# Designing a minibinder against MGME1

The target is human mitochondrial genome maintenance exonuclease 1 (MGME1).

Target sequence: VPQNWFPIFNPERSDKPNASDPSVPLKIPLQRNVIPSVTRVLQQTMTKQQVFLLERWKQRMILELGEDGFKEYTSNVFLQGKRFHEALESILSPQETLKERDENLLKSGYIESVQHILKDVSGVRALESAVQHETLNYIGLLDCVAEYQGKLCVIDWKTSEKPKPFIQSTFDNPLQVVAYMGAMNHDTNYSFQVQCGLIVVAYKDGSPAHPHFMDAELCSQYWTKWLLRLEEYTEKKKNQ

Starting binder: SPLEELLKDIEWLLKIVEWLLKEAEELYKKGDPELALYLARMALDLAEEAARLAEETGNPELIRRAKELIERAKELIEEIERALKK

Predicted structure:
Amino acid sequence: VPQNWFPIFNPERSDKPNASDPSVPLKIPLQRNVIPSVTRVLQQTMTKQQVFLLERWKQRMILELGEDGFKEYTSNVFLQGKRFHEALESILSPQETLKERDENLLKSGYIESVQHILKDVSGVRALESAVQHETLNYIGLLDCVAEYQGKLCVIDWKTSEKPKPFIQSTFDNPLQVVAYMGAMNHDTNYSFQVQCGLIVVAYKDGSPAHPHFMDAELCSQYWTKWLLRLEEYTEKKKNQ
Amino acid sequence: SPLEELLKDIEWLLKIVEWLLKEAEELYKKGDPELALYLARMALDLAEEAARLAEETGNPELIRRAKELIERAKELIEEIERALKK
Repeated sequence: VPQNWFPIFNPERSDKPNASDPSVPLKIPLQRNVIPSVTRVLQQTMTKQQVFLLERWKQRMILELGEDGFKEYTSNVFLQGKRFHEALESILSPQETLKERDENLLKSGYIESVQHILKDVSGVRALESAVQHETLNYIGLLDCVAEYQGKLCVIDWKTSEKPKPFIQSTFDNPLQVVAYMGAMNHDTNYSFQVQCGLIVVAYKDGSPAHPHFMDAELCSQYWTKWLLRLEEYTEKKKNQ
Repeated sequence: SPLEELLKDIEWLLKIVEWLLKEAEELYKKGDPELALYLARMALDLAEEAARLAEETGNPELIRRAKELIERAKELIEEIERALKK
């Protein structure tokens, strides 16, 4: 049980569309500051079991590819993920005109993988937008806020070259989503809240992406786990 | 010694499998059968790897423990899959 409990939802906010909302999705700029990001908190609070699994995977990949091959592989994975997020932001932006870059990005297997999910996405409210929790002192950059099958969600897009991604990326994905959600719901840059989450894992070969929907109750359960990770991070920093 | 290091690696792997199955069971009870299934399947893959390694050592205790975890993982997977079909 966290020592510093704080609610994930804000009862003063509506999750319903507002006719006066802007027609362009919100994109709050990420500002450089000294408070930790969601991803840094999660990275710094991995359990020994998570670290072991990550290192075991790394060793197997190095055995298969060699050290130089593994280094190139990880660089390519990072670049592909970055391009995937850029493509999704372009596709989901109502003001974006077709560009040569957009055409090349649409040839990605990852973009093919998510097409069936994108058909169910509408009402985009935010894209690549900063969130800050001023009380709990953390920041993040959420991928997307939109309706998925009629439910307003914080949507997080993940890439995977294989159907079985790393334990780290899968195990902590729900925590990342709810951390963004809780921050957004209490961030003065936003006038609405979101109570559901969606994690979408896209595959390099274009296979249908796997959606993982989280309703409000499930999000509340993961929020408690996120608060514990944040407390652990804070304690580690006090001892530096 | 190389054999002692292998035995320690197998022991650690079996502990990770137990941890994954415990996490999967908890997630299943808390209403996230999709993530629970993923973790249970990961546990099965690792348990099968541990069994293969244990067979190479000839250590009957490690072999027995690995096989027990394989069966536990399979039973959990089947239970979760039945629930997801509803």

Every structure and binding effect described here is computed rather than measured.

Round 1. D9E+W12Y+E23L scores far below the starting design, which remains the incumbent. All three sites lie on the binder's first helix, where Asp9 has no lasting partner, Trp12 rests on the target's Phe52, and Glu23 lies against the target's Phe171. The variant cannot be placed reliably, so its contacts cannot tell us which swap is responsible.

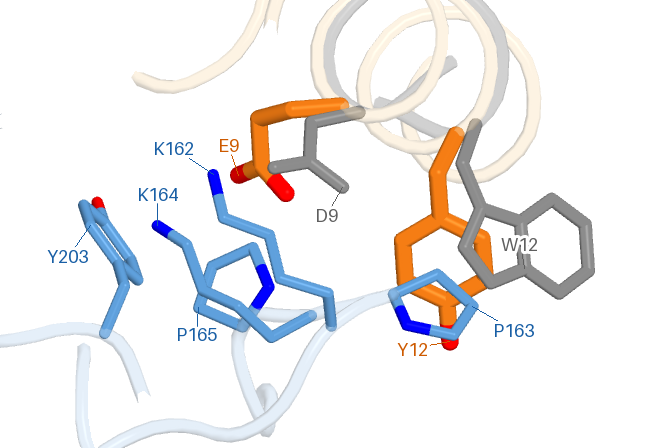
D9E and W12Y near target Lys162, Pro163, Lys164, Pro165 and Tyr203, with the old binder overlaid on the new pose (old side chains gray, new orange, target blue). Throughout, dashed lines are the polar contacts of just the one model drawn; the discussion ignores those that don't recur across predictions.

Round 2. D9E+W12Y+M42L is expected to hurt badly and is dropped. Alongside the same first-helix pair, it replaces Met42, the second helix's contact with the target's Ile167. Branched leucine might fit there less easily than flexible methionine, but there is no trustworthy pose to check.

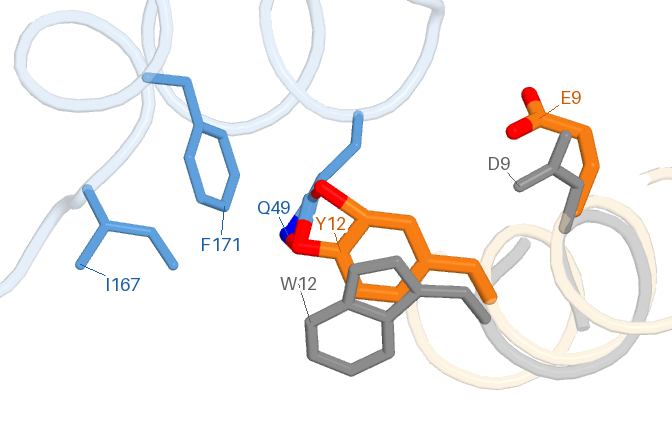
W12Y and D9E near target Gln49, Ile167 and Phe171, with the old binder overlaid.

Round 3. With L27Y+M42F+E49Q, predicted binding is sharply reduced, and the incumbent stays. Binder Leu27 and Met42 ordinarily meet target Tyr222 and Ile167, while binder Glu49 forms salt bridges with target Arg56 and Arg60. Either the bulky rings or the lost charge could explain why no convincing complex emerges.

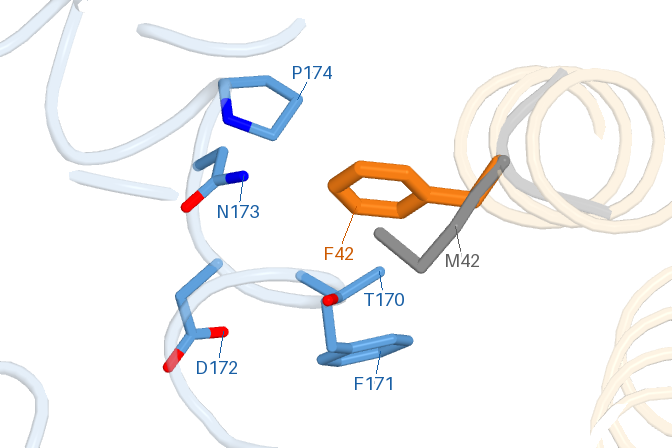
M42F near target Thr170, Phe171 and Pro174, with the old binder overlaid.

Round 4. I16K+K30M+G31M is predicted to bind much more weakly and is set aside. In the incumbent, Ile16 nestles among the target's Gln49, Phe52 and Leu53, while Lys30 and the loop residue Gly31 sit by target Gln221 and Leu218. Putting lysine into the largely hydrophobic patch is a plausible cost, although the variant's placement is too uncertain to confirm it.

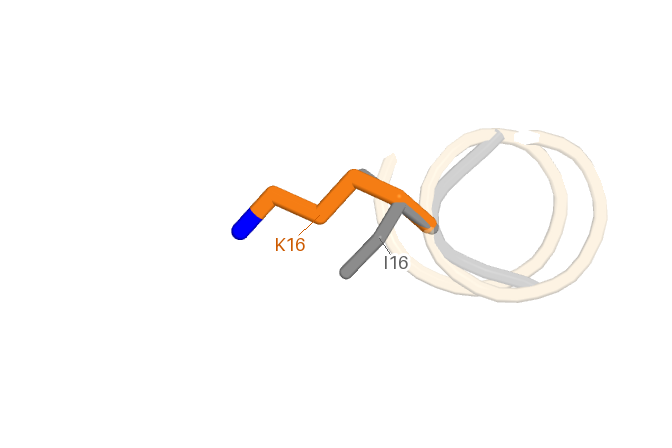
I16K with the old binder overlaid and no target residue near enough to draw.

Round 5. D9E+W12Y+I16A+L46F scores above the starting design and becomes the incumbent. The longer Glu9 reaches target Arg56 for a salt bridge, Tyr12 keeps the contact with target Phe52, and Ala16 still touches target Phe52 and Leu53. On the second helix, Leu46 only grazes target Leu53, whereas Phe46 lies across that residue, Arg56 and Arg60. Binder Asp45 also gains a salt bridge to target Arg60. Shrinking position 16 may make room for the ring, though no swap is isolated. Since D9E+W12Y is tolerated here, suspicion for rounds 1 and 2 shifts toward E23L and M42L.

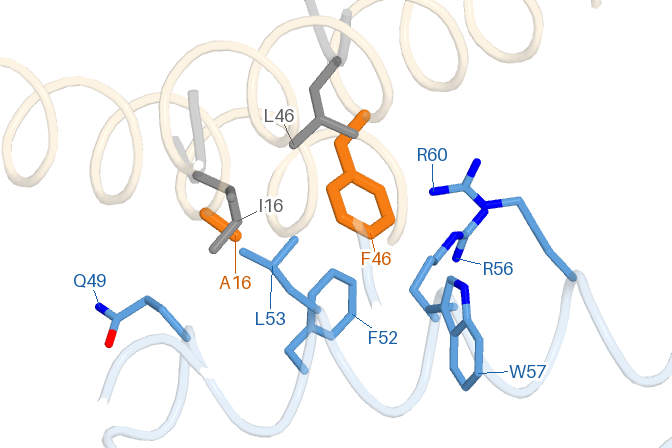
I16A and L46F with target Gln49, Phe52, Leu53, Arg56, Trp57 and Arg60.

Round 6. K30M+Y38W greatly improves predicted binding, and both swaps are kept. Lys30, at the end of the first helix, only skims the target. Met30 settles against target Gln221, Tyr222 and Lys225 and makes a backbone hydrogen bond to Gln221. Removing a positive charge near Lys225 probably helps, and that lysine now pairs with binder Glu26. Trp38 merely brushes target Pro165, Val201 and His210, where Tyr38 sits firmly on Pro165. The contacts point toward Met30, but the two effects cannot be separated.

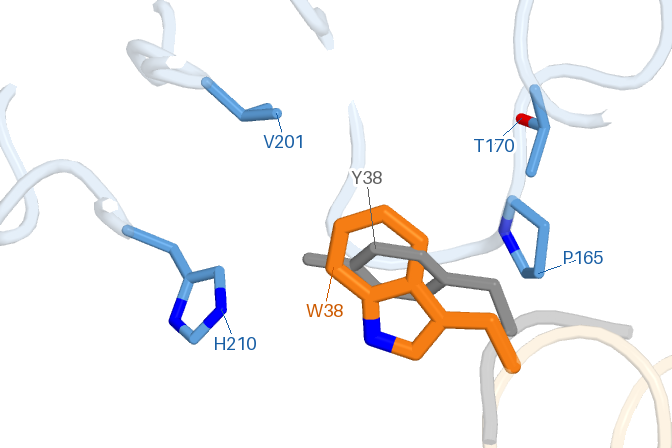
Y38W with target Pro165, Thr170, Val201 and His210.

Round 7. E9L leaves predicted binding essentially unchanged, so Glu9 stays. Leucine gives up the salt bridge to target Arg56 and instead lies against both that arginine and Phe52. Nonpolar contact seems to make up for the lost charge pair.

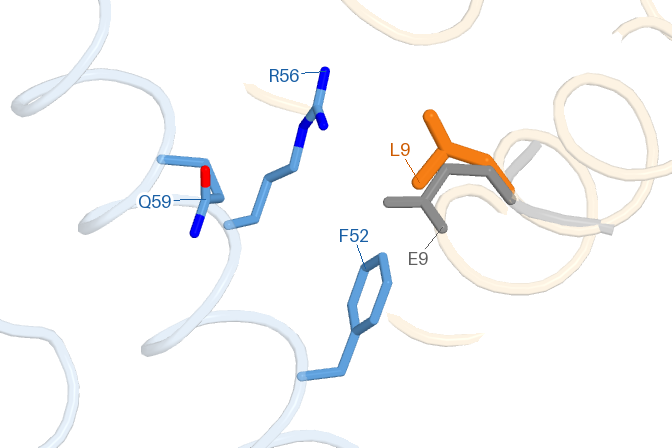
E9L with target Phe52, Arg56 and Gln59.

Round 8. E23L+M30K+W38Y scores far below the incumbent and is discarded. It undoes round 6, giving up Met30's hold on target Gln221, Tyr222 and Lys225, and replaces Glu23, which here just grazes Lys225. The result is the round 5 design plus E23L, yet it has no dependable pose. That suggests Glu23 matters more than its light contact implies.

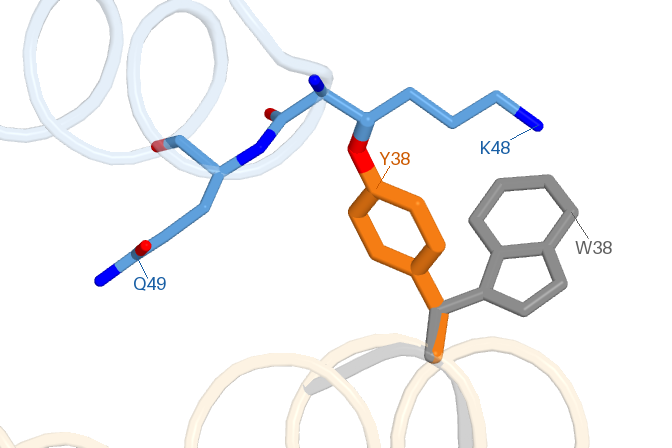
W38Y near target Lys48 and Gln49, with the old binder overlaid.

Round 9. E23Y+M30R+W38Y is expected to hurt severely, and the incumbent stands. The same three binder side chains are lost, and again the placement is unreliable. Arginine would return a positive charge to the neighborhood of target Lys225, but losing Glu23 or Trp38 may also contribute.

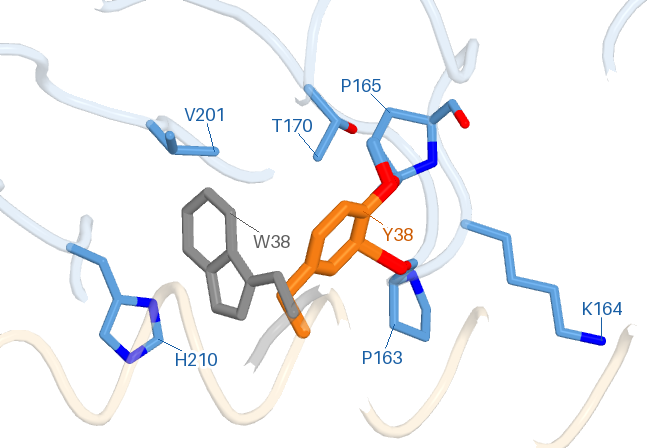
W38Y with target Pro163, Lys164, Pro165, Thr170, Val201 and His210.

Round 10. A16S+E34Y+E49D is predicted to bind more tightly and takes over as incumbent. Ser16 stays small and touches target Gln49 and Leu53, in place of alanine's Phe52 and Leu53. Early in the second helix, Tyr34 trades glutamate's hydrogen bonds with target His210 and His212 for ring packing against both. The shorter Asp49 preserves the salt bridges to target Arg56 and Arg60, and binder Leu35 and Trp38 gain contact with target Thr170. Closer packing along this helix may account for the gain, which belongs to the three swaps together.

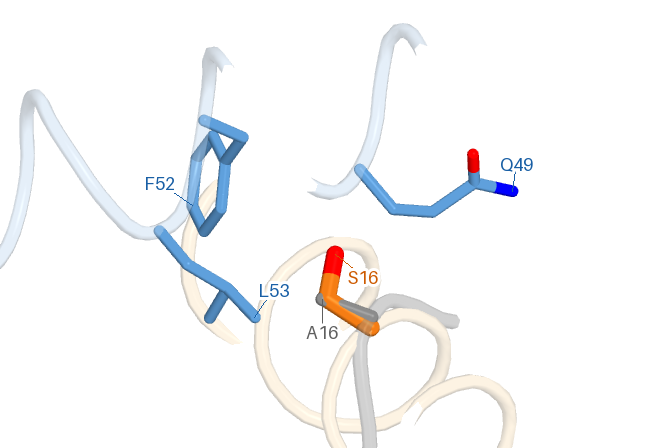
A16S with target Gln49, Phe52 and Leu53.

Round 11. L35Y+L39M scores level with the incumbent and is not kept. Leu35 rests on target Thr170 and Pro174, whereas Tyr35 touches target Pro174 and His212 and hydrogen-bonds to the backbone of Ser169. Met39 covers target Phe171 just as leucine does. Binder Met42 loses target Ile167, which may offset the new bond.

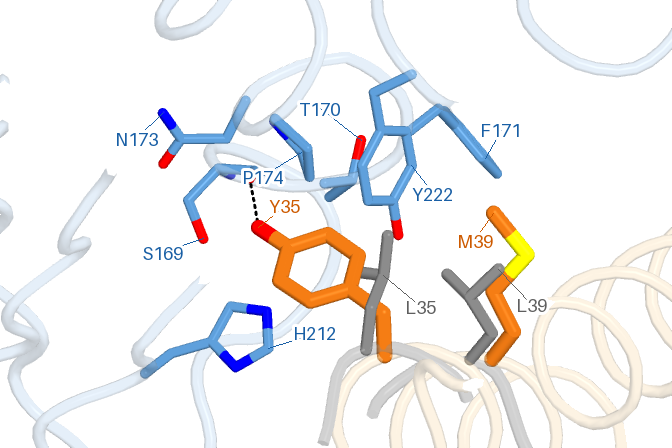
L35Y and L39M with target Ser169, Thr170, Phe171, Pro174 and His212.

Round 12. Y12E is expected neither to help nor to hurt, and Tyr12 remains. Glutamate still lies against the target's Phe52, presumably through its methylene groups, so an aromatic ring appears unnecessary here.

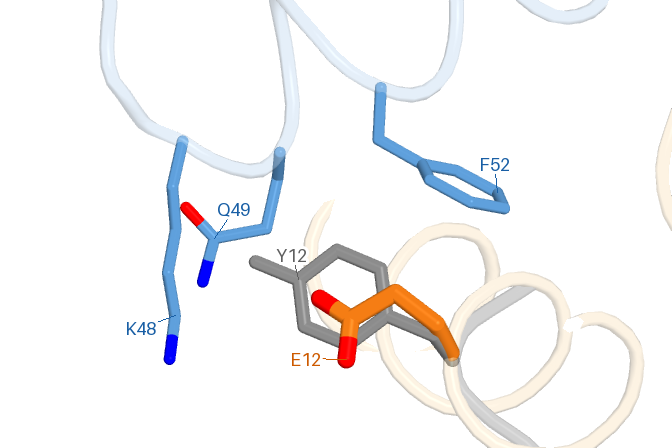
Y12E with target Lys48, Gln49 and Phe52.

Round 13. Predicted binding is about the same with E9L+Y12E, so the incumbent holds. Both new side chains touch target Phe52, as the old ones do, and Leu9 again replaces the salt bridge to target Arg56 with packing. This end of the first helix looks tolerant even of paired swaps.

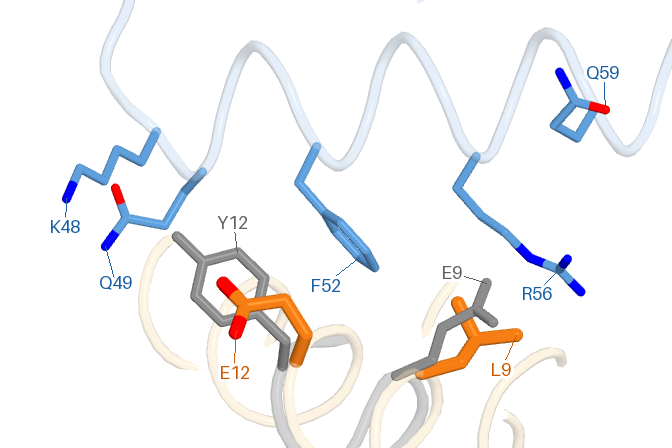
E9L and Y12E with target Lys48, Gln49, Phe52, Arg56 and Gln59.

Round 14. L39I makes no appreciable difference to predicted binding and is not adopted. Isoleucine keeps leucine's contact with target Phe171 and adds Thr170, which binder Trp38 gives up. Hydrophobic side chains of this size seem interchangeable here.

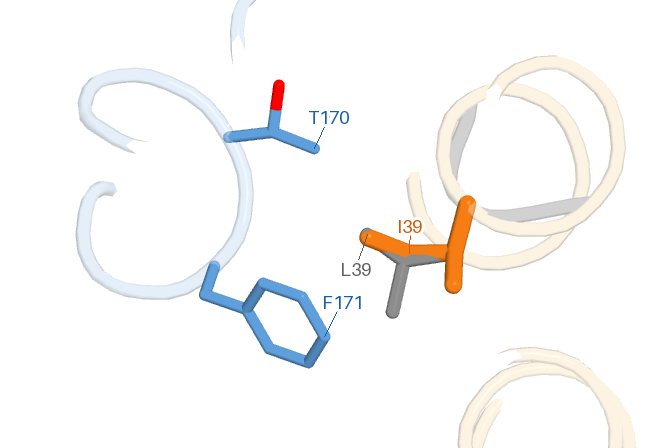
L39I with target Thr170 and Phe171.

Round 15. Y12E+L35Y scores on a par with the incumbent, which is retained. Glu12 stays on target Phe52, and Tyr35 keeps target Pro174 while hydrogen-bonding to the backbone of Thr170. Binder Leu39 loses target Phe171, so tyrosine again seems to redistribute contacts without a net gain.

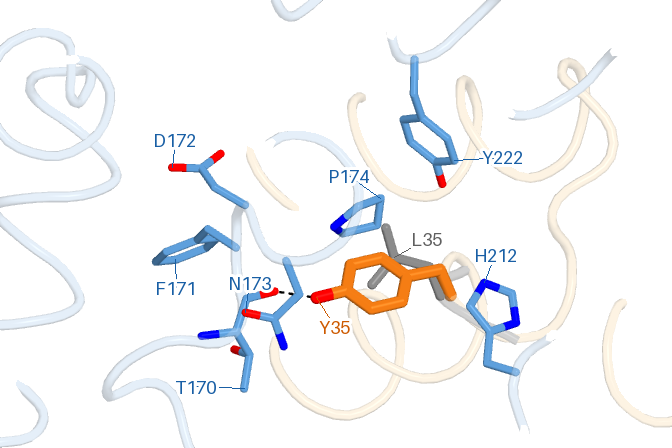
L35Y with target Thr170, Phe171, Pro174, His212 and Tyr222.

The best design overall comes from round 10. It carries D9E+W12Y+I16S+K30M+E34Y+Y38W+L46F+E49D, has a confidently modelled interface, and is predicted to bind far more tightly than the start.

Final binder: SPLEELLKEIEYLLKSVEWLLKEAEELYKMGDPYLALWLARMALDFAEDAARLAEETGNPELIRRAKELIERAKELIEEIERALKK

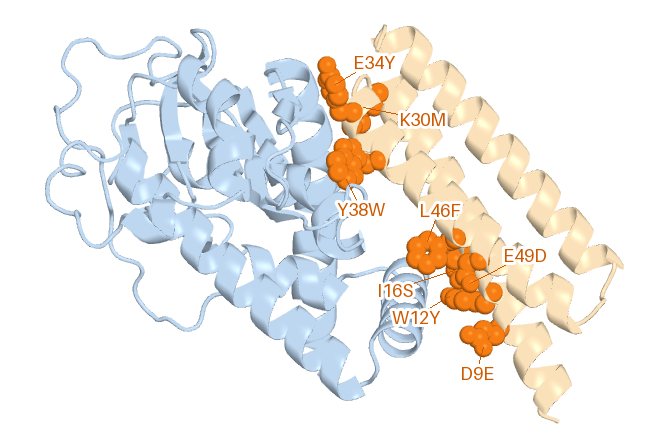
The final complex, with the target pale blue, the binder pale orange and side chains that differ from the start as orange spheres.

The predictions favor a binder that engages three target regions. At the helix bearing Phe52, Leu53, Arg56 and Arg60, they favor a small residue at binder position 16 together with Phe46, and acids at binder positions 45 and 49 to meet the arginines. Binder positions 9 and 12 are permissive, accepting leucine and glutamate respectively.

Around target Ile167, Thr170, Phe171 and Pro174, the preferred binder surface is mostly hydrophobic: Trp19, Leu35, Trp38, Met42 and a medium-sized nonpolar residue at 39, with Glu23 alongside. Near target His210, His212 and the Gln221 to Lys225 stretch, the models favor uncharged Met30 and aromatic Tyr34 on the binder, whose loop residue Asp32 hydrogen-bonds to target His212 and Tyr222.

The predictions argue against positive charge at binder positions 16 and 30 and against replacing Glu23 or Met42, although these cautions rest on grouped swaps. They also give no reward for an added hydrogen bond from position 35 when neighboring contacts are lost.